The target is dTDP-4-dehydrorhamnose 3,5-epimerase.

Target sequence: MNIIKTEIPDVLIFEPKVFGDDRGFFMESFNQRIFNEAVGKEVNFIQDNHSKSSKNVLRGLHYQLQPYAQGKLVRCVVGEVFDVAVDIRKDSPNYGKWVGVHLSAENKKQLWIPEGFAHGFYVLSDTAEFVYKTTNYYSPEHERSILWSDSELNIEWPVSPDCSPSLSSKDLAGKAFKDSDY

Starting minibinder: RPSYYESMSPEEQARYDRGEKYRKGFRILNQLYHEAAERLQAGLPVSEEGEKALQRMAYWLEKALRAQ

Predicted structure:
């Protein structure tokens, strides 16, 4: 497992070691001991999710209010996405900063998005299947959206001029970053 | 460039670099949109680029709503 730091120290990229030959490949996609050591604390994942999205789908930016805040370990198992984490912790020296990472079936990279971050992704391939572990249960009453095109965040989504991002009504109605209630 | 750019393989770097025009293009569009929206709300003139940005974002919103 190779651990790669980002501009936001708490946001980590995990790159599994891949063993392969003519028949296919093997990787240890998750190891609790290695993960806890890399993060520097005990992290318990209690829910796994799997989604499929078509080209140009944009989901985000999502978080859950405390006490239902979620840490997420995310990966793309089919296709490719541009995956974004935004620091929404008001006391953080990185408050309002974001990280964007390409996650794909080919690169097998994973992104650790701690509690207190908003998360979103943009689908670059024809189809993307996204798999992730969370540290807390889904709570629809605590779920919030920050606007994907927020002017203060100014996230650099790789949208080509010929494409139209496709979002849910909830995500289109996301709050301004400055008005987030985390 | 992100701090982890040097940790990418050459193929990954090439893919990232090819996306630069799209990321820059979106950033410029989003800035023009928000500036134009603010000026419009203040009753001020909007540039040709600002009008195009307003129309582009309205088009995306319309398409997103019809897909629901």
């Amino acid at each position: 497992m190779n651990i790669i730091k980002t501009e936001i120290p708490d946001v980590l990229i995990f790159e599994p070691k891949v063993f392969g030959d003519d028949r296919g490949f093997f990787m240890e996609s998750f190891n609790q001991r290695i993960f806890n050591e890399a993060v520097g604390k005990e992290v318990n994942f209690i829910q796994d999710n799997h989604s499929k999205s078509s080209k140009n789908v944009l989901r985000g930016l999502h978080y859950q209010l405390q006490p239902y805040a979620q840490g997420k370990l995310v990966r793309c198992v089919v296709g490719e996405v541009f995956d974004v984490a935004v620091d929404i912790r008001k006391d953080s020296p990185n408050y309002g900063k974001w990280v964007g990472v390409h996650l794909s079936a080919e690169n097998k990279k994973q992104l650790w998005i701690p509690e207190g971050f908003a998360h979103g992704f943009y689908v670059l391939s024809d189809t993307a299947e996204f798999v992730y572990k969370t540290t807390n249960y889904y709570s629809p009453e605590h779920e919030r959206s920050i606007l994907w095109s927020d002017s203060e965040l100014n996230i650099e989504w790789p949208v080509s001029p010929d494409c139209s991002p496709s979002l849910s009504s909830k995500d289109l109605a996301g709050k301004a970053f400055k008005d987030s209630d985390y | 460039r992100p701090s982890y750019y040097e940790s990418m393989s050459p193929e990954e770097q090439a893919r990232y670099d090819r996306g630069e025009k799209y990321r820059k293009g979106f950033r410029i569009l989003n800035q023009l949109y928000h500036e134009a929206a603010e000026r419009l709300q203040a009753g001020l003139p909007v540039s040709e680029e600002g009008e195009k940005a307003l129309q582009r974002m309205a088009y995306w919103l319309e398409k997103a709503l019809r897909a629901q």

All structures and effects on binding described here are a model's predictions, not measurements.

The first mutant carries p.Lys63His, in the binder's second helix, where the lysine rests against target Ser164. Introducing it is predicted to leave binding essentially intact. Histidine makes the same contact, so a full positive charge seems unnecessary here. The starting design remains the parent.

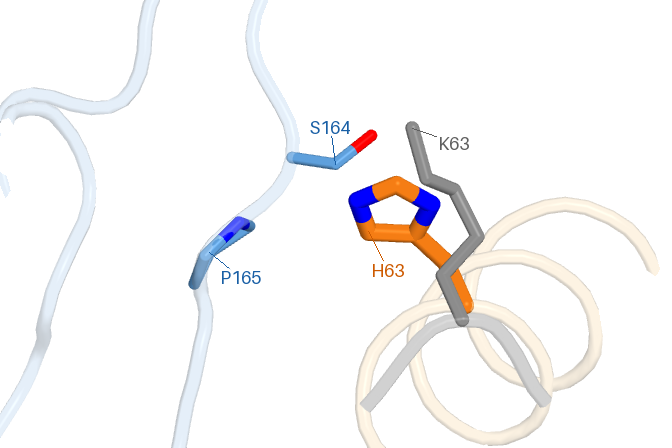
The p.Lys63His site beside target Ser164 and Pro165, with the old side chain gray, the new one orange and target residues blue. Each close-up shows one of several predicted models, with close polar atoms joined by dashes; a bond that most other predictions lack is treated as absent in the text.

In the first helix, p.Glu12Lys reverses the charge of a glutamate that touches target Asn107 and forms a salt bridge with Lys109, while lying near the target's similarly charged Glu15. The predicted hold loosens greatly, and the model can no longer place the binder reliably. Swapping attraction to Lys109 for repulsion probably costs more than any relief near Glu15 repays.

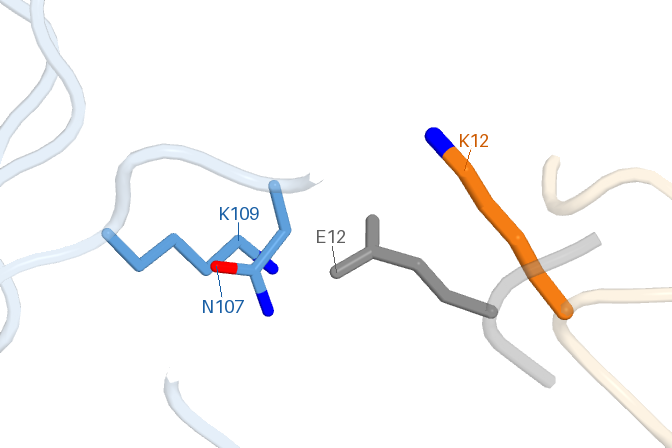
The p.Glu12Lys mutant laid onto the parent's pose, with target Asn107 and Lys109.

Next comes p.Trp60Tyr, in the second helix. The tryptophan lies against target Trp148, Val159, Ser164 and Pro165 and hydrogen-bonds to the backbone of Cys163. With tyrosine, the binder is expected to bind more tightly. The smaller ring keeps only Ser164 and Pro165, but binder Met57 now reaches target Trp148. Perhaps the helix settles better with less bulk here, although the contacts alone do not establish that. This mutant becomes the parent.

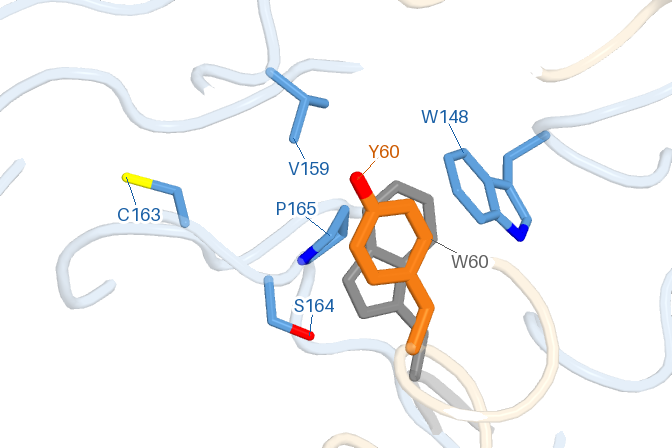
Position 60 in p.Trp60Tyr, with target Trp148, Val159, Cys163, Ser164 and Pro165.

The mutation p.Asn30Arg replaces a first-helix asparagine that sits against target Ser149 and hydrogen-bonds to both its backbone and Asn154. The modelled interface is far poorer than the parent's, and no dependable binding arrangement emerges. Arginine can donate hydrogen bonds too, but it is probably too long to make them where the compact amide does.

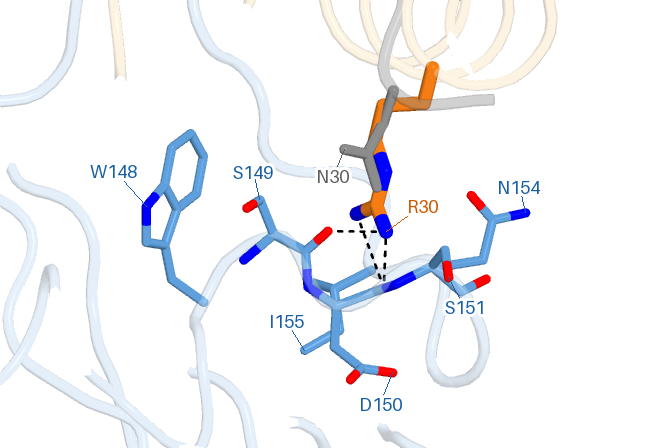
The p.Asn30Arg site and the target stretch around Ser149, Asp150 and Asn154.

In the binder's N-terminal loop, p.Tyr4Trp enlarges a ring that touches target Thr6, Ile13 and Val101 and hydrogen-bonds to the backbone of Gly100. Introducing it is predicted to strengthen binding. Tryptophan keeps the three packing partners and adds target Ile4, Glu7 and Val99. Broader coverage of this largely hydrophobic patch apparently outweighs the loss of the Gly100 bond, of binder Ser3's bond to the target Glu7 backbone, and of binder Ser7's contact with target Ile4. The parent now carries both Trp4 and Tyr60.

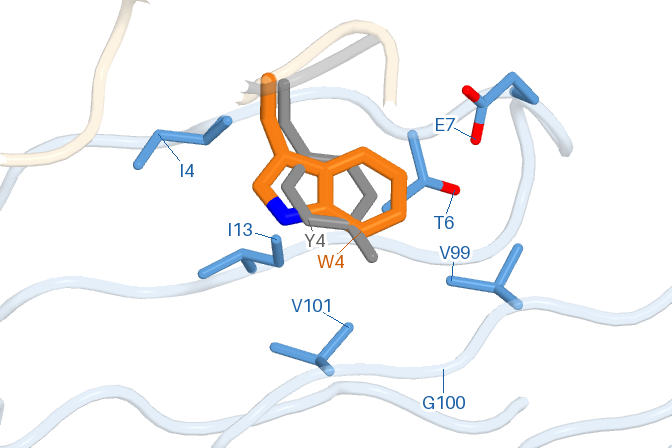
Position 4 in p.Tyr4Trp, among target Ile4, Thr6, Glu7, Ile13, Val99, Gly100 and Val101.

With p.Tyr60Gln, a flexible amide replaces the ring that lies on target Ser164 and Pro165. The computed hold loosens sharply. Glutamine touches Ser164 and Trp148 but misses Pro165, which both tryptophan and tyrosine reach. Aromatic faces stack well on proline, so this position likely needs a ring, with tyrosine the better fit of the two.

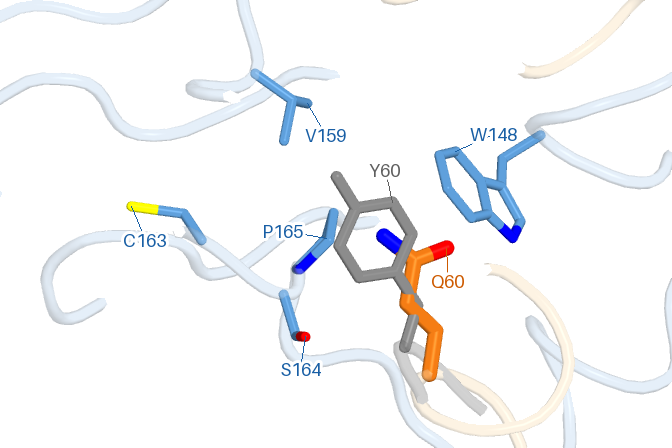
The p.Tyr60Gln site, with target Trp148, Ser164 and Pro165.

Back in the first helix, p.Arg23Asn shortens a side chain that runs along target Phe82, Glu156 and Pro158. The binder is expected to bind far less tightly, and its position becomes uncertain. Asparagine presumably cannot span these residues, and it also removes a positive charge beside Glu156.

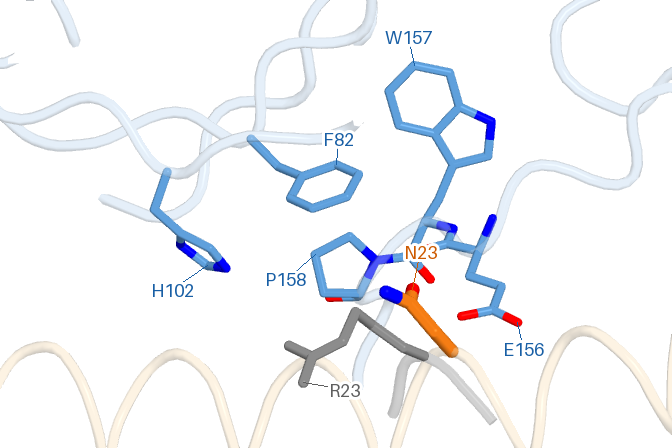
The p.Arg23Asn mutant superimposed on the parent's pose, near target Phe82, Glu156 and Pro158.

The neighboring mutation, p.Tyr22Asp, removes a ring that covers the target loop from Pro158 to Pro161. The predicted interface is about as good as the parent's. Aspartate loses Pro161 but still touches Pro158, Val159 and Ser160, and it adds a hydrogen bond to Ser160 that may compensate. With no clear gain, the parent keeps Tyr22.

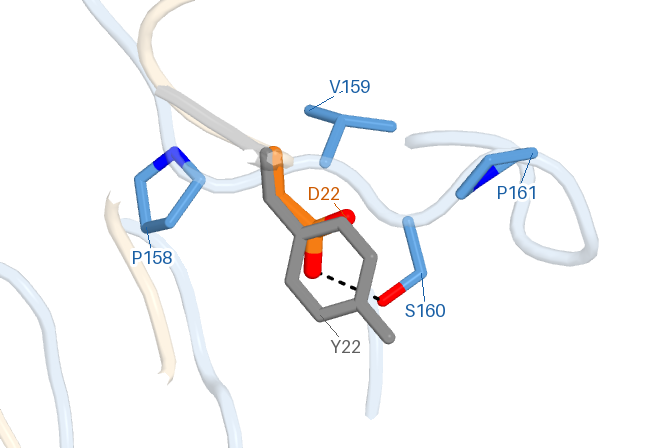
Position 22 in p.Tyr22Asp, against target Pro158, Val159, Ser160 and Pro161.

The mutant p.Asn30Met puts a nonpolar side chain in place of the amide bonded to target Ser149 and Asn154. This is predicted to weaken binding severely, and the model finds no convincing way to seat the binder. Methionine cannot reproduce those hydrogen bonds and, like arginine, may simply be too long.

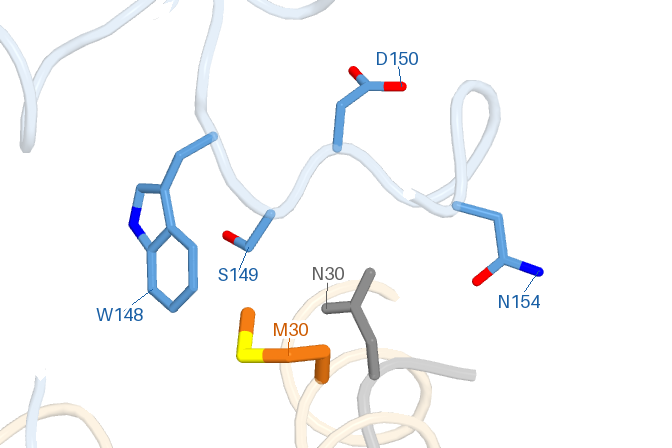
The p.Asn30Met site, with target Trp148, Ser149, Asp150 and Asn154.

In the N-terminal loop, p.Ser3Asp changes a residue that touches target Glu7 and hydrogen-bonds to it through the binder's backbone. The modelled hold loosens. Both interactions survive, but two carboxylates now sit close together, and their repulsion is the likely cost. Ser3 stays.

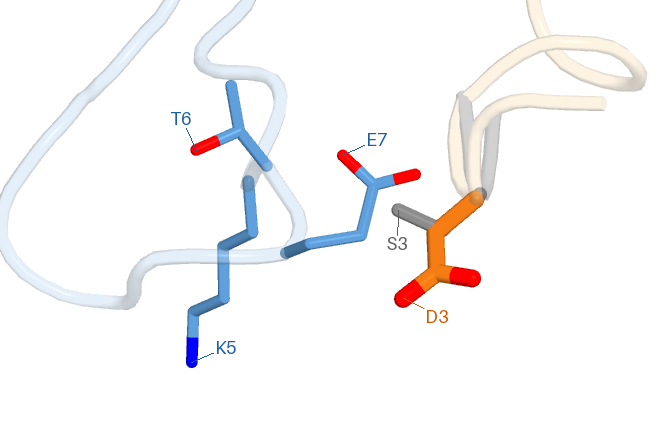
Position 3 in p.Ser3Asp, beside target Lys5, Thr6 and Glu7.

In the second helix, p.Arg56Glu replaces an arginine that hydrogen-bonds to the backbone of target Pro161. Binding is expected to be much weaker, and the model cannot settle on a complex. A proline's backbone offers only a carbonyl, to which glutamate cannot normally donate a hydrogen bond. The new negative charge may also be unwelcome near target Asp162.

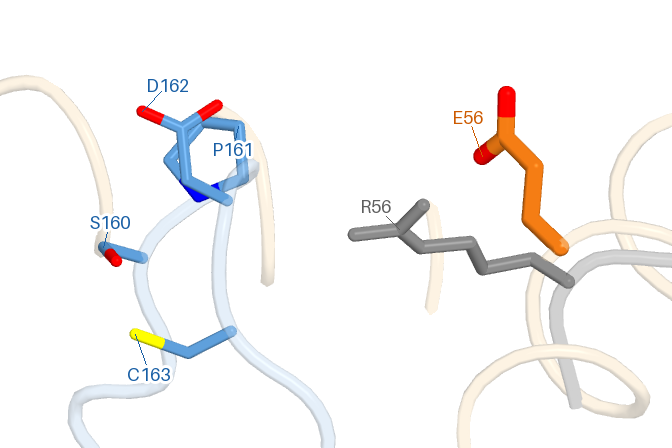
The p.Arg56Glu mutant placed on the parent's pose, by target Ser160, Pro161, Asp162 and Cys163.

The mutation p.Asn30His offers a polar ring in place of the amide that links target Ser149 and Asn154. The computed interface falls far below the parent's, again without a trustworthy placement. Histidine can both donate and accept hydrogen bonds, yet it fares poorly, as arginine and methionine do. The site therefore seems to need asparagine's small size and geometry, beyond polarity alone.

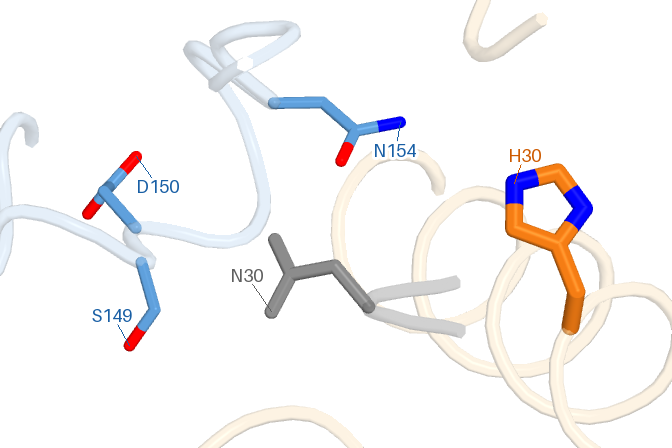
The p.Asn30His mutant overlaid on the parent's pose, with target Ser149, Asp150 and Asn154.

With p.Met8Ala, the N-terminal loop loses a side chain that only grazes target Lys109. Introducing it is predicted to lower binding greatly. Alanine makes no consistent contact, and binder Trp4 loses target Ile4, Thr6 and Val101, while a new bond from binder Arg56 to the target Cys163 backbone does not make up the difference. Met8 probably acts indirectly, bracing the loop that presents Trp4.

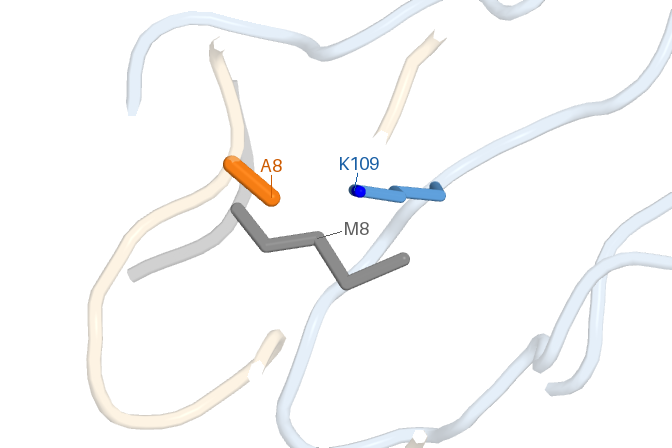
The p.Met8Ala site, with target Lys109.

The mutation p.Met57Ala trims the second-helix methionine that rests on target Trp148. The predicted hold becomes far looser. Alanine has no stable contact with the target. Elsewhere, binder Tyr22 loses target Val159 and binder Asn30 loses its bond to target Asn154, which binder Arg27 now touches. Removing the methionine likely costs both its own hydrophobic contact and the precise seating of the other helix.

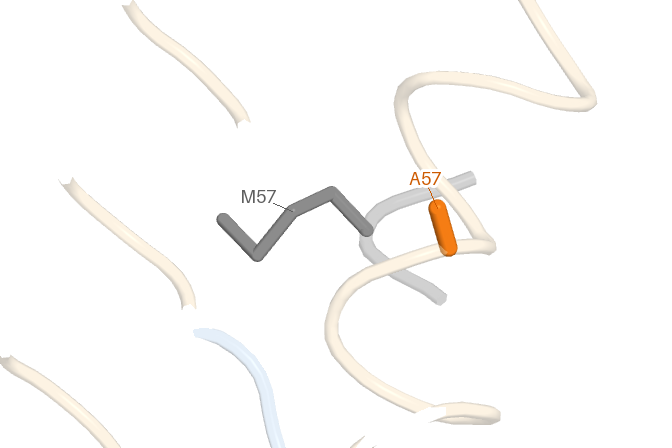
The p.Met57Ala site, with the parent binder laid onto the mutant's pose and no target residue close enough to be drawn.

Further along the second helix, p.Ala64Gly removes a methyl group that sits against target Leu172. The binder is expected to bind much less tightly. Glycine only brushes target Pro165, Ser166, Leu167 and Leu172. The lost packing probably combines with glycine's tendency to destabilize helices, so Ala64 is retained.

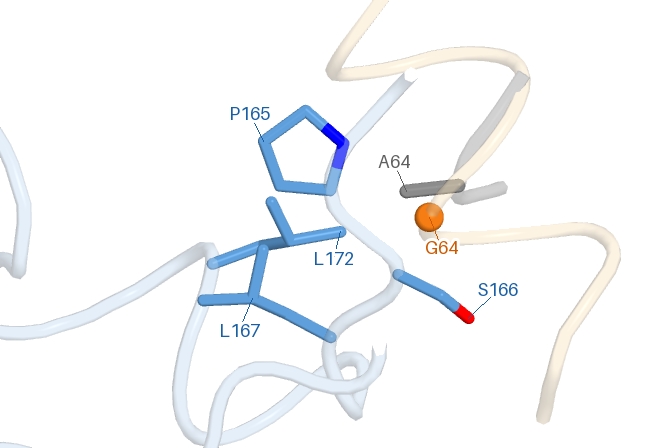
Position 64 in p.Ala64Gly, near target Pro165, Ser166, Leu167 and Leu172.

The best design overall carries p.Tyr4Trp and p.Trp60Tyr. It is predicted to bind far better than the starting design, and its interface is modelled with confidence.

Final sequence: RPSWYESMSPEEQARYDRGEKYRKGFRILNQLYHEAAERLQAGLPVSEEGEKALQRMAYYLEKALRAQ

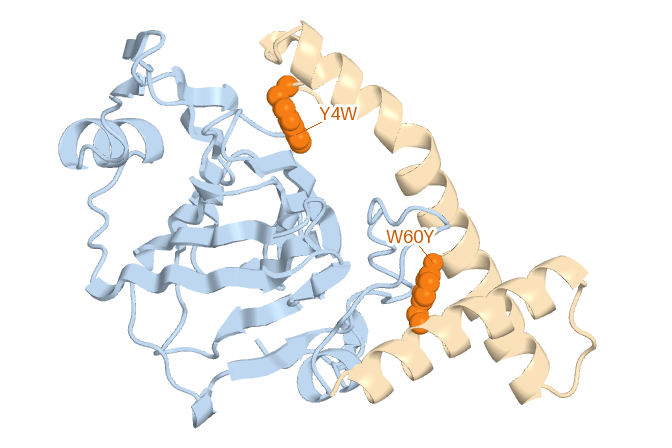
The whole final complex, with the target pale blue, the binder pale orange and the side chains from p.Tyr4Trp and p.Trp60Tyr as orange spheres.

The predictions favor a binder that covers two regions of this target. On the strand patch around target Ile4, Ile13, Val99 and Val101, they favor a broad aromatic, binder Trp4, apparently supported by Met8. Beside it, binder position 3 does better neutral than acidic, and position 12 should keep its negative charge facing target Lys109.

Along the target stretch from Trp148 to Leu172, fit seems to matter more than bulk. The binder does best with tyrosine at 60 against target Pro165, methionine at 57 on Trp148 and alanine at 64 against Leu172. It also wants the compact Asn30 between target Ser149 and Asn154, the long Arg23 across Phe82, Glu156 and Pro158, and a donor such as Arg56 for the Pro161 carbonyl. Binder Arg15, Phe26, Arg27 and His34 make contacts too, though they are untested, while positions 22 and 63 each tolerate the one substitution tried.

The changes to avoid are charge reversals at binder positions 12 and 56, larger side chains at 30, loss of the ring at 60, and trimming at 8, 23, 57 or 64, even where the residue seems to touch very little.